Side-chain replacements in a minibinder against MlaB

Target, the lipid asymmetry maintenance protein MlaB from Caedibacter taeniospiralis: MSLSVKNPNNWRLSGDLTFATVMRVDAQLKTALKENAPIESLSIDLSNLEQIDSAGISLLLNTIHYCKLHNIKLKLVQLNSENAHQLIIIHGLGDIFSGFLATKIN

Starting binder, 82 residues: MSLEEEAEEIIRELKKLVKEAVKKGVMSEKDAKYKYEFFYALLMMFLSGDEEEKAEILEILKDILKQVPKEFIKKLAEKAAQ

In silico complex, binder last:
């Protein structure tokens, strides 16, 4: 489980994004935001996520909100897990996430 | 009221709303568990965050507190229509 910074505007999350890891991943994200200070836009590749639960969805929502407040145009790329999409729907977040994902959540 | 007291109060209200939704049969126990996990993760990030992050997450919690009662009312109406 790790955050990789390919360049200041393109990052990748790999591994589990769950209750057990969410605090470590949140700390990594905040450190990377401060160190790389993405200007205008940020793309986070989620294709290498393994497990994700509701805590993971909370972290993604927090990241969306942080980027909005700091005027960073965020894209969450390749969130491919059907489980993640179902959790987004269960929490009523489809409309909020649809602006940041390539694929609409029904 | 401090940011911490406010966040904990919001979490307490959200838990109460979810419990009521389960009792009224408009939310499953499984979905309630997902809601609790979602809320607690936000609280964990809040408690460990600096002042800026606490304020940001508190706004998220306030938005959720507005949304959850609306979801509950909508589900009650859908159930009654069937």
């Amino acid at each position: 489980m790790s955050l990789s910074v390919k360049n200041p505007n393109n990052w990748r999350l790999s591994g589990d994004l769950t209750f057990a890891t969410v605090m470590r991943v949140d700390a990594q994200l905040k450190t990377a935001l401060k160190e790389n200070a993405p200007i205008e836009s940020l793309s986070i590749d989620l294709s290498n996520l393994e497990q994700i639960d509701s805590a993971g969805i909370s972290l993604l929502l927090n990241t969306i909100h942080y980027c909005k407040l700091h005027n960073i145009k965020l894209k969450l790329v390749q969130l491919n897990s059907e489980n993640a999409h179902q959790l987004i729907i269960i929490h009523g977040l489809g409309d909020i996430f649809s602006g940041f994902l390539a694929t609409k959540i029904n | 009221m401090s940011l911490e007291e406010e966040a904990e109060e919001i979490i307490r209200e959200l838990k109460k709303l979810v419990k009521e939704a389960v009792k009224k049969g408009v939310m499953s126990e499984k979905d309630a568990k997902y809601k609790y996990e979602f809320f607690y993760a936000l609280l964990m990030m809040f408690l460990s965050g600096d002042e800026e992050e606490k304020a940001e997450i508190l706004e998220i919690l306030k938005d959720i507190l507005k949304q959850v009662p609306k979801e509950f009312i909508k589900k009650l109406a859908e159930k009654a229509a069937q």

The site on MlaB includes helical residues such as M23, S58, L61, N62, H65 and H91, along with loop residues such as F19. The binder meets it with its second and third helices. All structures and outcomes here come from computation, not from measured affinities. Each step makes one replacement in the reference, the best binder so far, which is initially the starting design.

Problem 1. In the binder's second helix, M45 packs against target M23, D26, S58, L59 and N62. What does M45I do?

Solution. It is predicted to impair binding greatly, and M45 stays. Isoleucine touches only target S58 and L59, so its shorter reach may be the cause.

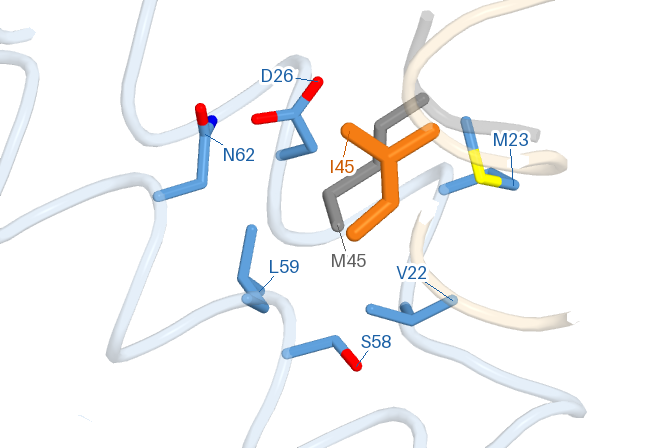
M45I beside target M23, D26, S58, L59 and N62, with the old side chain gray, the new one orange and the target's residues blue. In every panel, a dashed line is a polar contact in that particular model; the description keeps to bonds found in a majority of the models.

Problem 2. Binder Y34, in the second helix, touches target L87 and I90 and makes a backbone hydrogen bond with S54. How does Y34H fare?

Solution. This variant is predicted to bind more tightly and becomes the reference. Histidine keeps the S54 and L87 contacts but loses I90. Farther away, binder E53 leaves the like-charged target D26, and binder E56 hydrogen-bonds to target H65. The smaller ring may let the binder settle better, though the local contacts do not explain the gain.

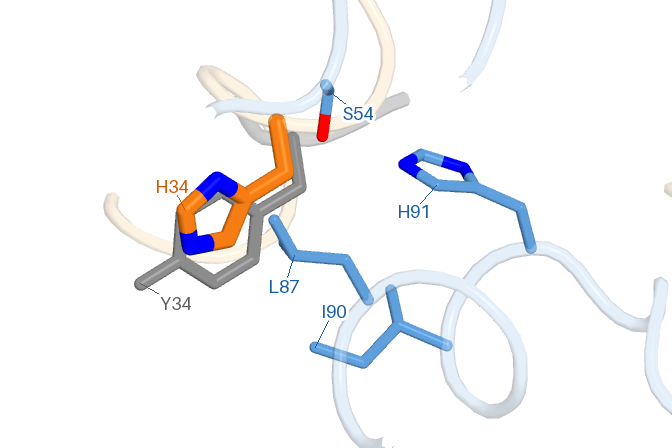
Y34H with target S54, L87, I90 and H91.

Problem 3. Binder E37, also in the second helix, lies near the like charge of target D53. What follows from E37F?

Solution. The replacement is predicted to impair binding and is dropped. Phenylalanine packs against target F19, D53 and S54, but a greasy ring may shield the two polar residues from water without offering a hydrogen bond.

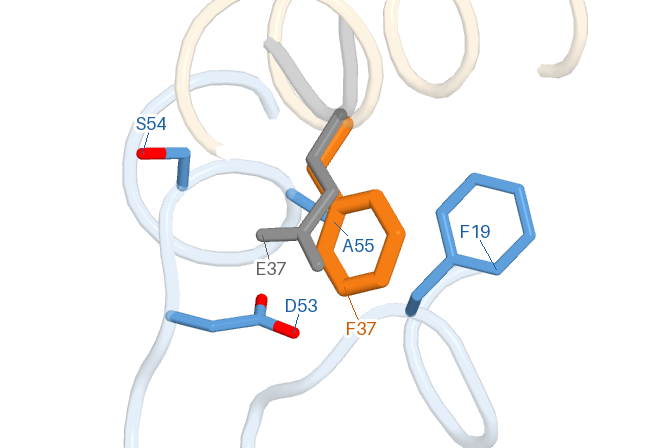
E37F with target F19, D53, S54 and A55.

Problem 4. In the second helix, binder F38 touches target S58, L61, H91 and L93, with a backbone hydrogen bond to S58. What is the effect of F38I?

Solution. The variant is predicted to bind far more weakly, so F38 remains. No reliable bound arrangement emerges. A short, branched side chain probably cannot fill the ring's space.

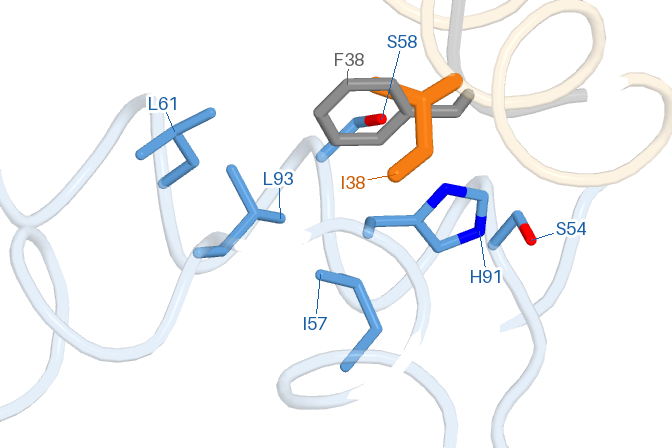
F38I with target S58, L61, H91 and L93.

Problem 5. The same F38 spans target S58, L61, H91 and L93. What about F38N?

Solution. This too is predicted to impair binding severely and is discarded. The binder's placement is again uncertain. A small polar amide seems poorly matched to a patch lined with leucines.

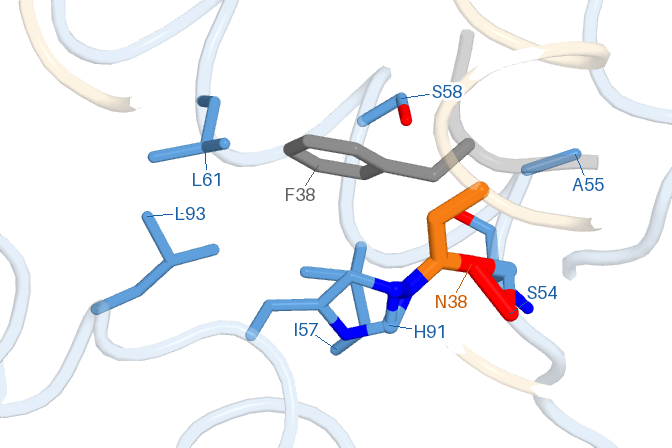
F38N with target S58, L61, H91 and L93.

Problem 6. With H34 in the binder, M45 still touches target M23, D26, S58, L59 and N62. What does M45I do here?

Solution. Predicted binding is about unchanged, and the reference stands. Isoleucine now touches only target L59, so lost contacts alone cannot account for step 1. The cost of this replacement evidently depends on the rest of the binder.

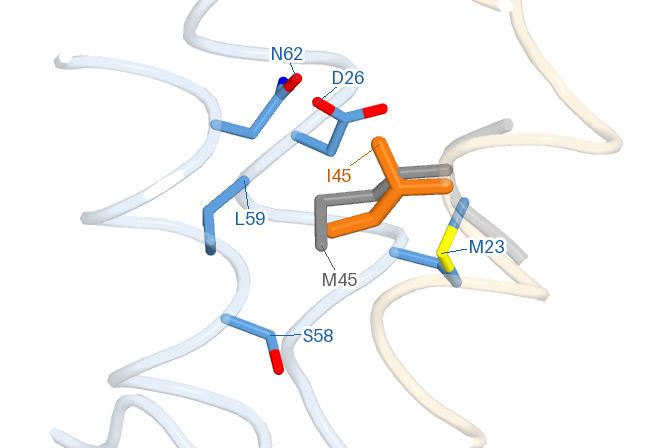
M45I in the H34 binder, with target M23, D26, S58, L59 and N62.

Problem 7. Binder M45 stretches from target M23 and D26 to S58, L59 and N62. How does M45F compare?

Solution. The variant is predicted to bind about as tightly and is not adopted. Phenylalanine keeps all those partners and adds target V22. There appears to be room for a nonpolar ring, but no reward for it.

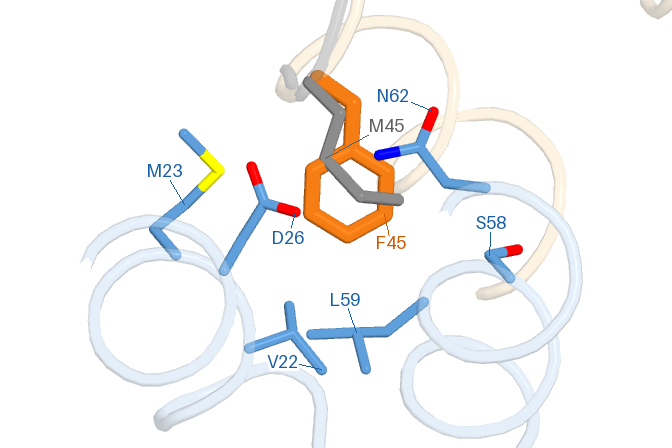
M45F with target V22, M23, D26, S58, L59 and N62.

Problem 8. Binder L42, in the second helix, rests against target S58. What happens with L42Y?

Solution. It is predicted to impair binding greatly, so L42 stays. Tyrosine adds contacts with target L61 and N62, including a hydrogen bond to the N62 backbone. However, binder F38 loses both L61 and its bond to S58, suggesting that the bulky ring displaces an important neighbor.

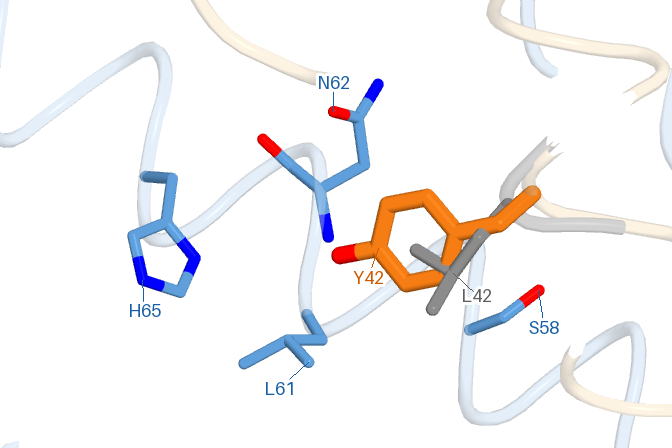
L42Y with target S58, L61, N62 and H65.

Problem 9. Binder E37 sits close to the acidic target D53. What does E37D change?

Solution. Predicted binding holds about level, and E37 is retained. The shorter acid touches target F19 and no longer lies close to D53, which suggests that this repulsion costs little.

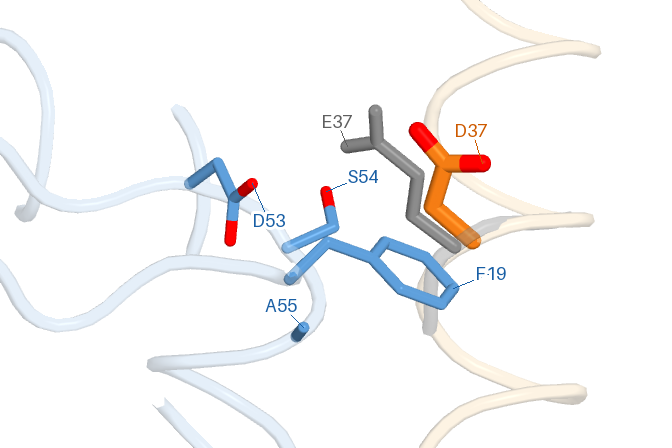
E37D with target F19, D53, S54 and A55.

Problem 10. In the third helix, binder I57 packs against target N62. How does I57N fare?

Solution. The variant is predicted to bind much more weakly and is set aside. Asparagine makes no lasting contact with the target. A nonpolar side chain here may both cover N62 and support the binder's own helix packing.

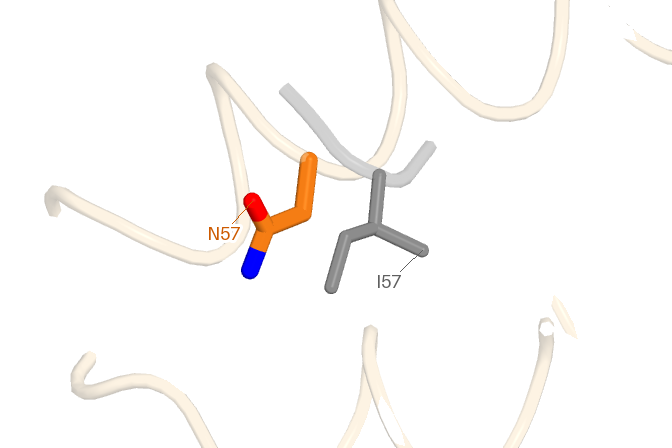
I57N with the old binder laid onto the new pose, and no target residue near enough to draw.

Problem 11. Binder A41, in the second helix, faces target A55. What results from A41Y?

Solution. This is predicted to impair binding drastically, and A41 remains. No dependable complex is modelled. Two alanines in contact imply a narrow gap, probably too narrow for tyrosine.

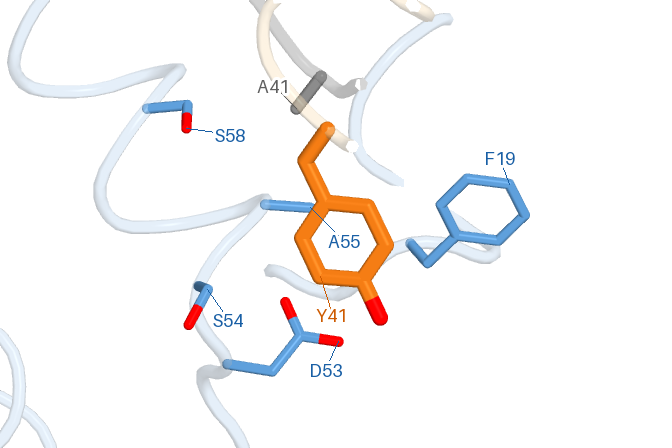
A41Y with target F19, D53, S54, A55 and S58.

Problem 12. At the same contact between binder A41 and target A55, what does A41T do?

Solution. It leaves predicted binding much the same and is not carried forward. Threonine touches target V22, A55 and S58, so the gap apparently admits a modest increase in size.

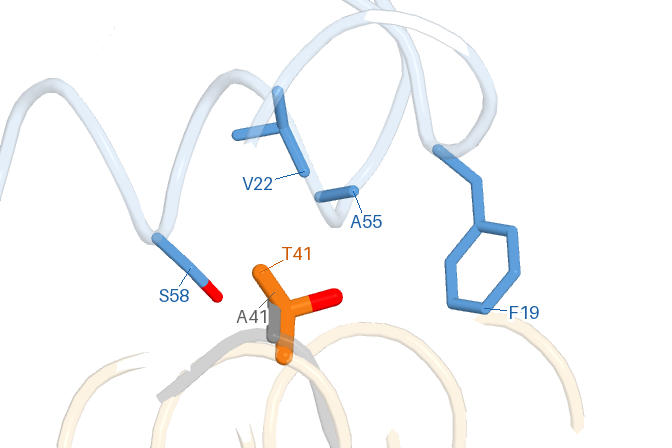
A41T with target F19, V22, A55 and S58.

Problem 13. Binder M45 lies against target M23, D26, S58, L59 and N62. What is the outcome of M45H?

Solution. The variant is predicted to bind far more weakly, so methionine stays. The binder has no well-defined position on the target. Since phenylalanine fits, the likelier trouble is burying a polar ring beside target M23 and L59.

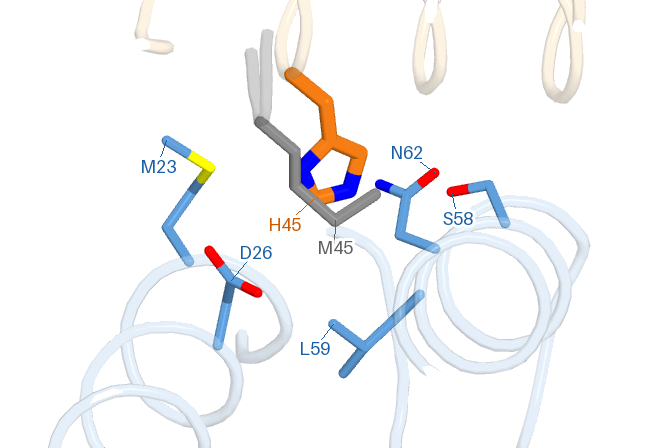
M45H with target M23, D26, S58, L59 and N62.

Problem 14. Binder E56, in the third helix, packs against and hydrogen-bonds to target H65. What follows from E56A?

Solution. Predicted binding barely changes, and the reference is kept. Alanine makes a backbone hydrogen bond with H65, so the glutamate side chain seems dispensable.

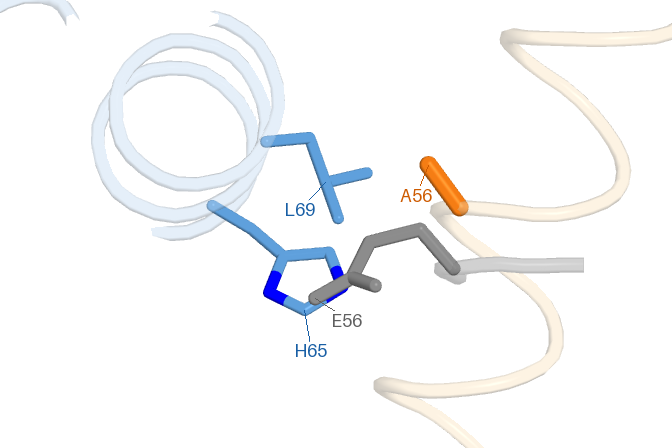
E56A with target H65 and L69.

Problem 15. Binder F38 contacts target S58, L61, H91 and L93. How does F38L perform?

Solution. It is predicted to impair binding greatly and is dropped. Leucine touches target I57, S58 and H91 but loses L61, L93 and the backbone hydrogen bond. Being nonpolar appears insufficient without the ring's size and shape.

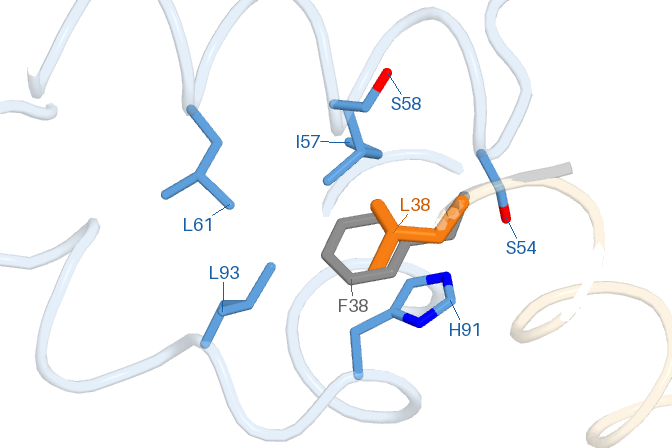
F38L with target I57, S58, L61, H91 and L93.

Problem 16. In the third helix, binder I60 touches target H65. What does I60L do?

Solution. The replacement is predicted to improve binding, and the reference now carries Y34H and I60L. Leucine reaches target L61 as well as H65. Binder D31 and H34 also gain contact with target I90, and binder F38 with target I57. Branching farther from the backbone may suit both the helix and this surface.

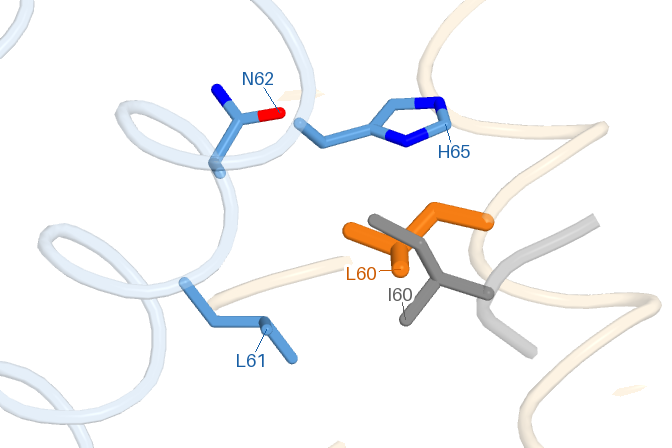
I60L with target L61, N62 and H65.

Problem 17. Binder Q67, in the third helix, has no consistent target partner in this reference. What comes of Q67I?

Solution. Predicted binding is about the same, so Q67 stays. Isoleucine only grazes target H91, G92 and I96, probably too lightly to matter.

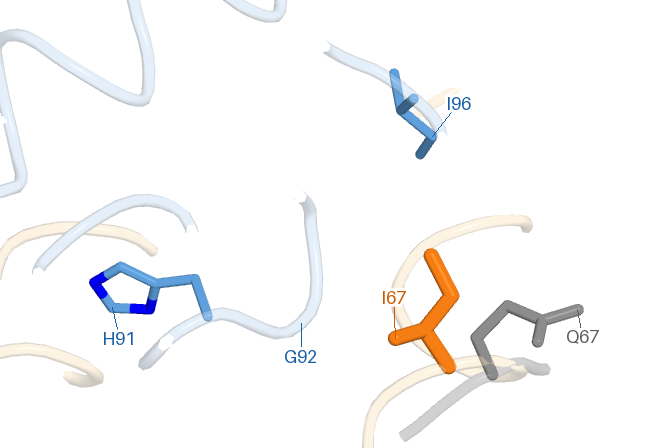
Q67I with target H91, G92 and I96.

Problem 18. Binder E37 is still near the negative charge of target D53. What is the effect of E37Q?

Solution. The variant is predicted to bind about equally well and is not adopted. Glutamine touches target F19, D53 and S54, as phenylalanine does, but hydrogen-bonds to D53 and the S54 backbone. Those bonds may merely repay the cost of displacing water.

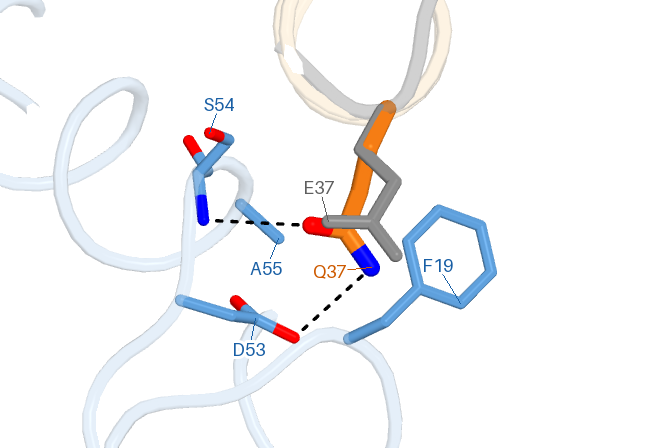
E37Q with target F19, D53, S54 and A55.

Problem 19. Binder I57 lies against target N62. How does I57V compare?

Solution. Predicted binding shows little change, and I57 is retained. Valine only brushes N62. Set beside step 10, this suggests that nonpolar character matters more than that particular contact.

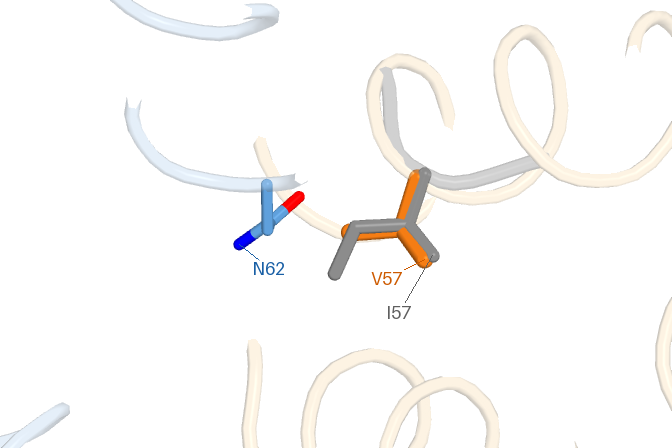
I57V with target N62.

The best design overall carries Y34H and I60L. It has a confidently modelled interface and is predicted to bind far more tightly than the starting design.

Final sequence: MSLEEEAEEIIRELKKLVKEAVKKGVMSEKDAKHKYEFFYALLMMFLSGDEEEKAEILELLKDILKQVPKEFIKKLAEKAAQ

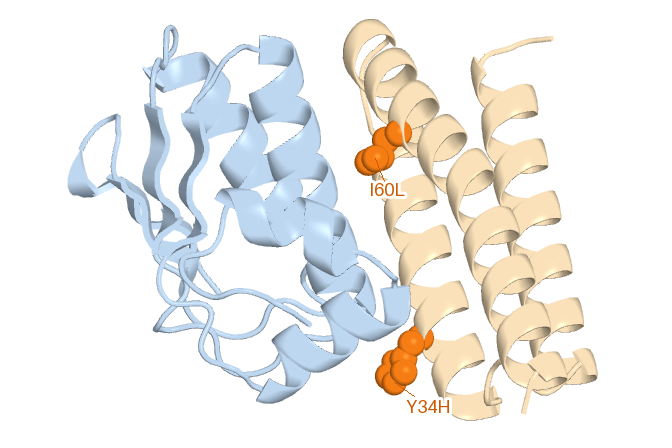
The final complex, with the target pale blue, the binder pale orange and the side chains that differ from the start as orange spheres.

The predictions favor a binder whose second helix sets the F38 ring against target I57, S58, L61, H91 and L93. Beside it, they favor a small residue at binder position 41, facing target A55, and leucine over tyrosine at 42. Binder position 45, by target M23 and L59, suits methionine or phenylalanine, while isoleucine is tolerated only in the H34 binder. Histidine is preferred to tyrosine at binder position 34, near target L87. In the third helix, the models favor isoleucine or valine at 57 and leucine at 60, against target L61 and H65.

Binder positions 56 and 67 tolerate the replacements tried, and 37 accepts an acid or an amide. The predictions argue against smaller side chains at binder position 38, bulky rings at 37, 41 and 42, and polar residues at 45 and 57. Extra contacts alone do not ensure tighter predicted binding.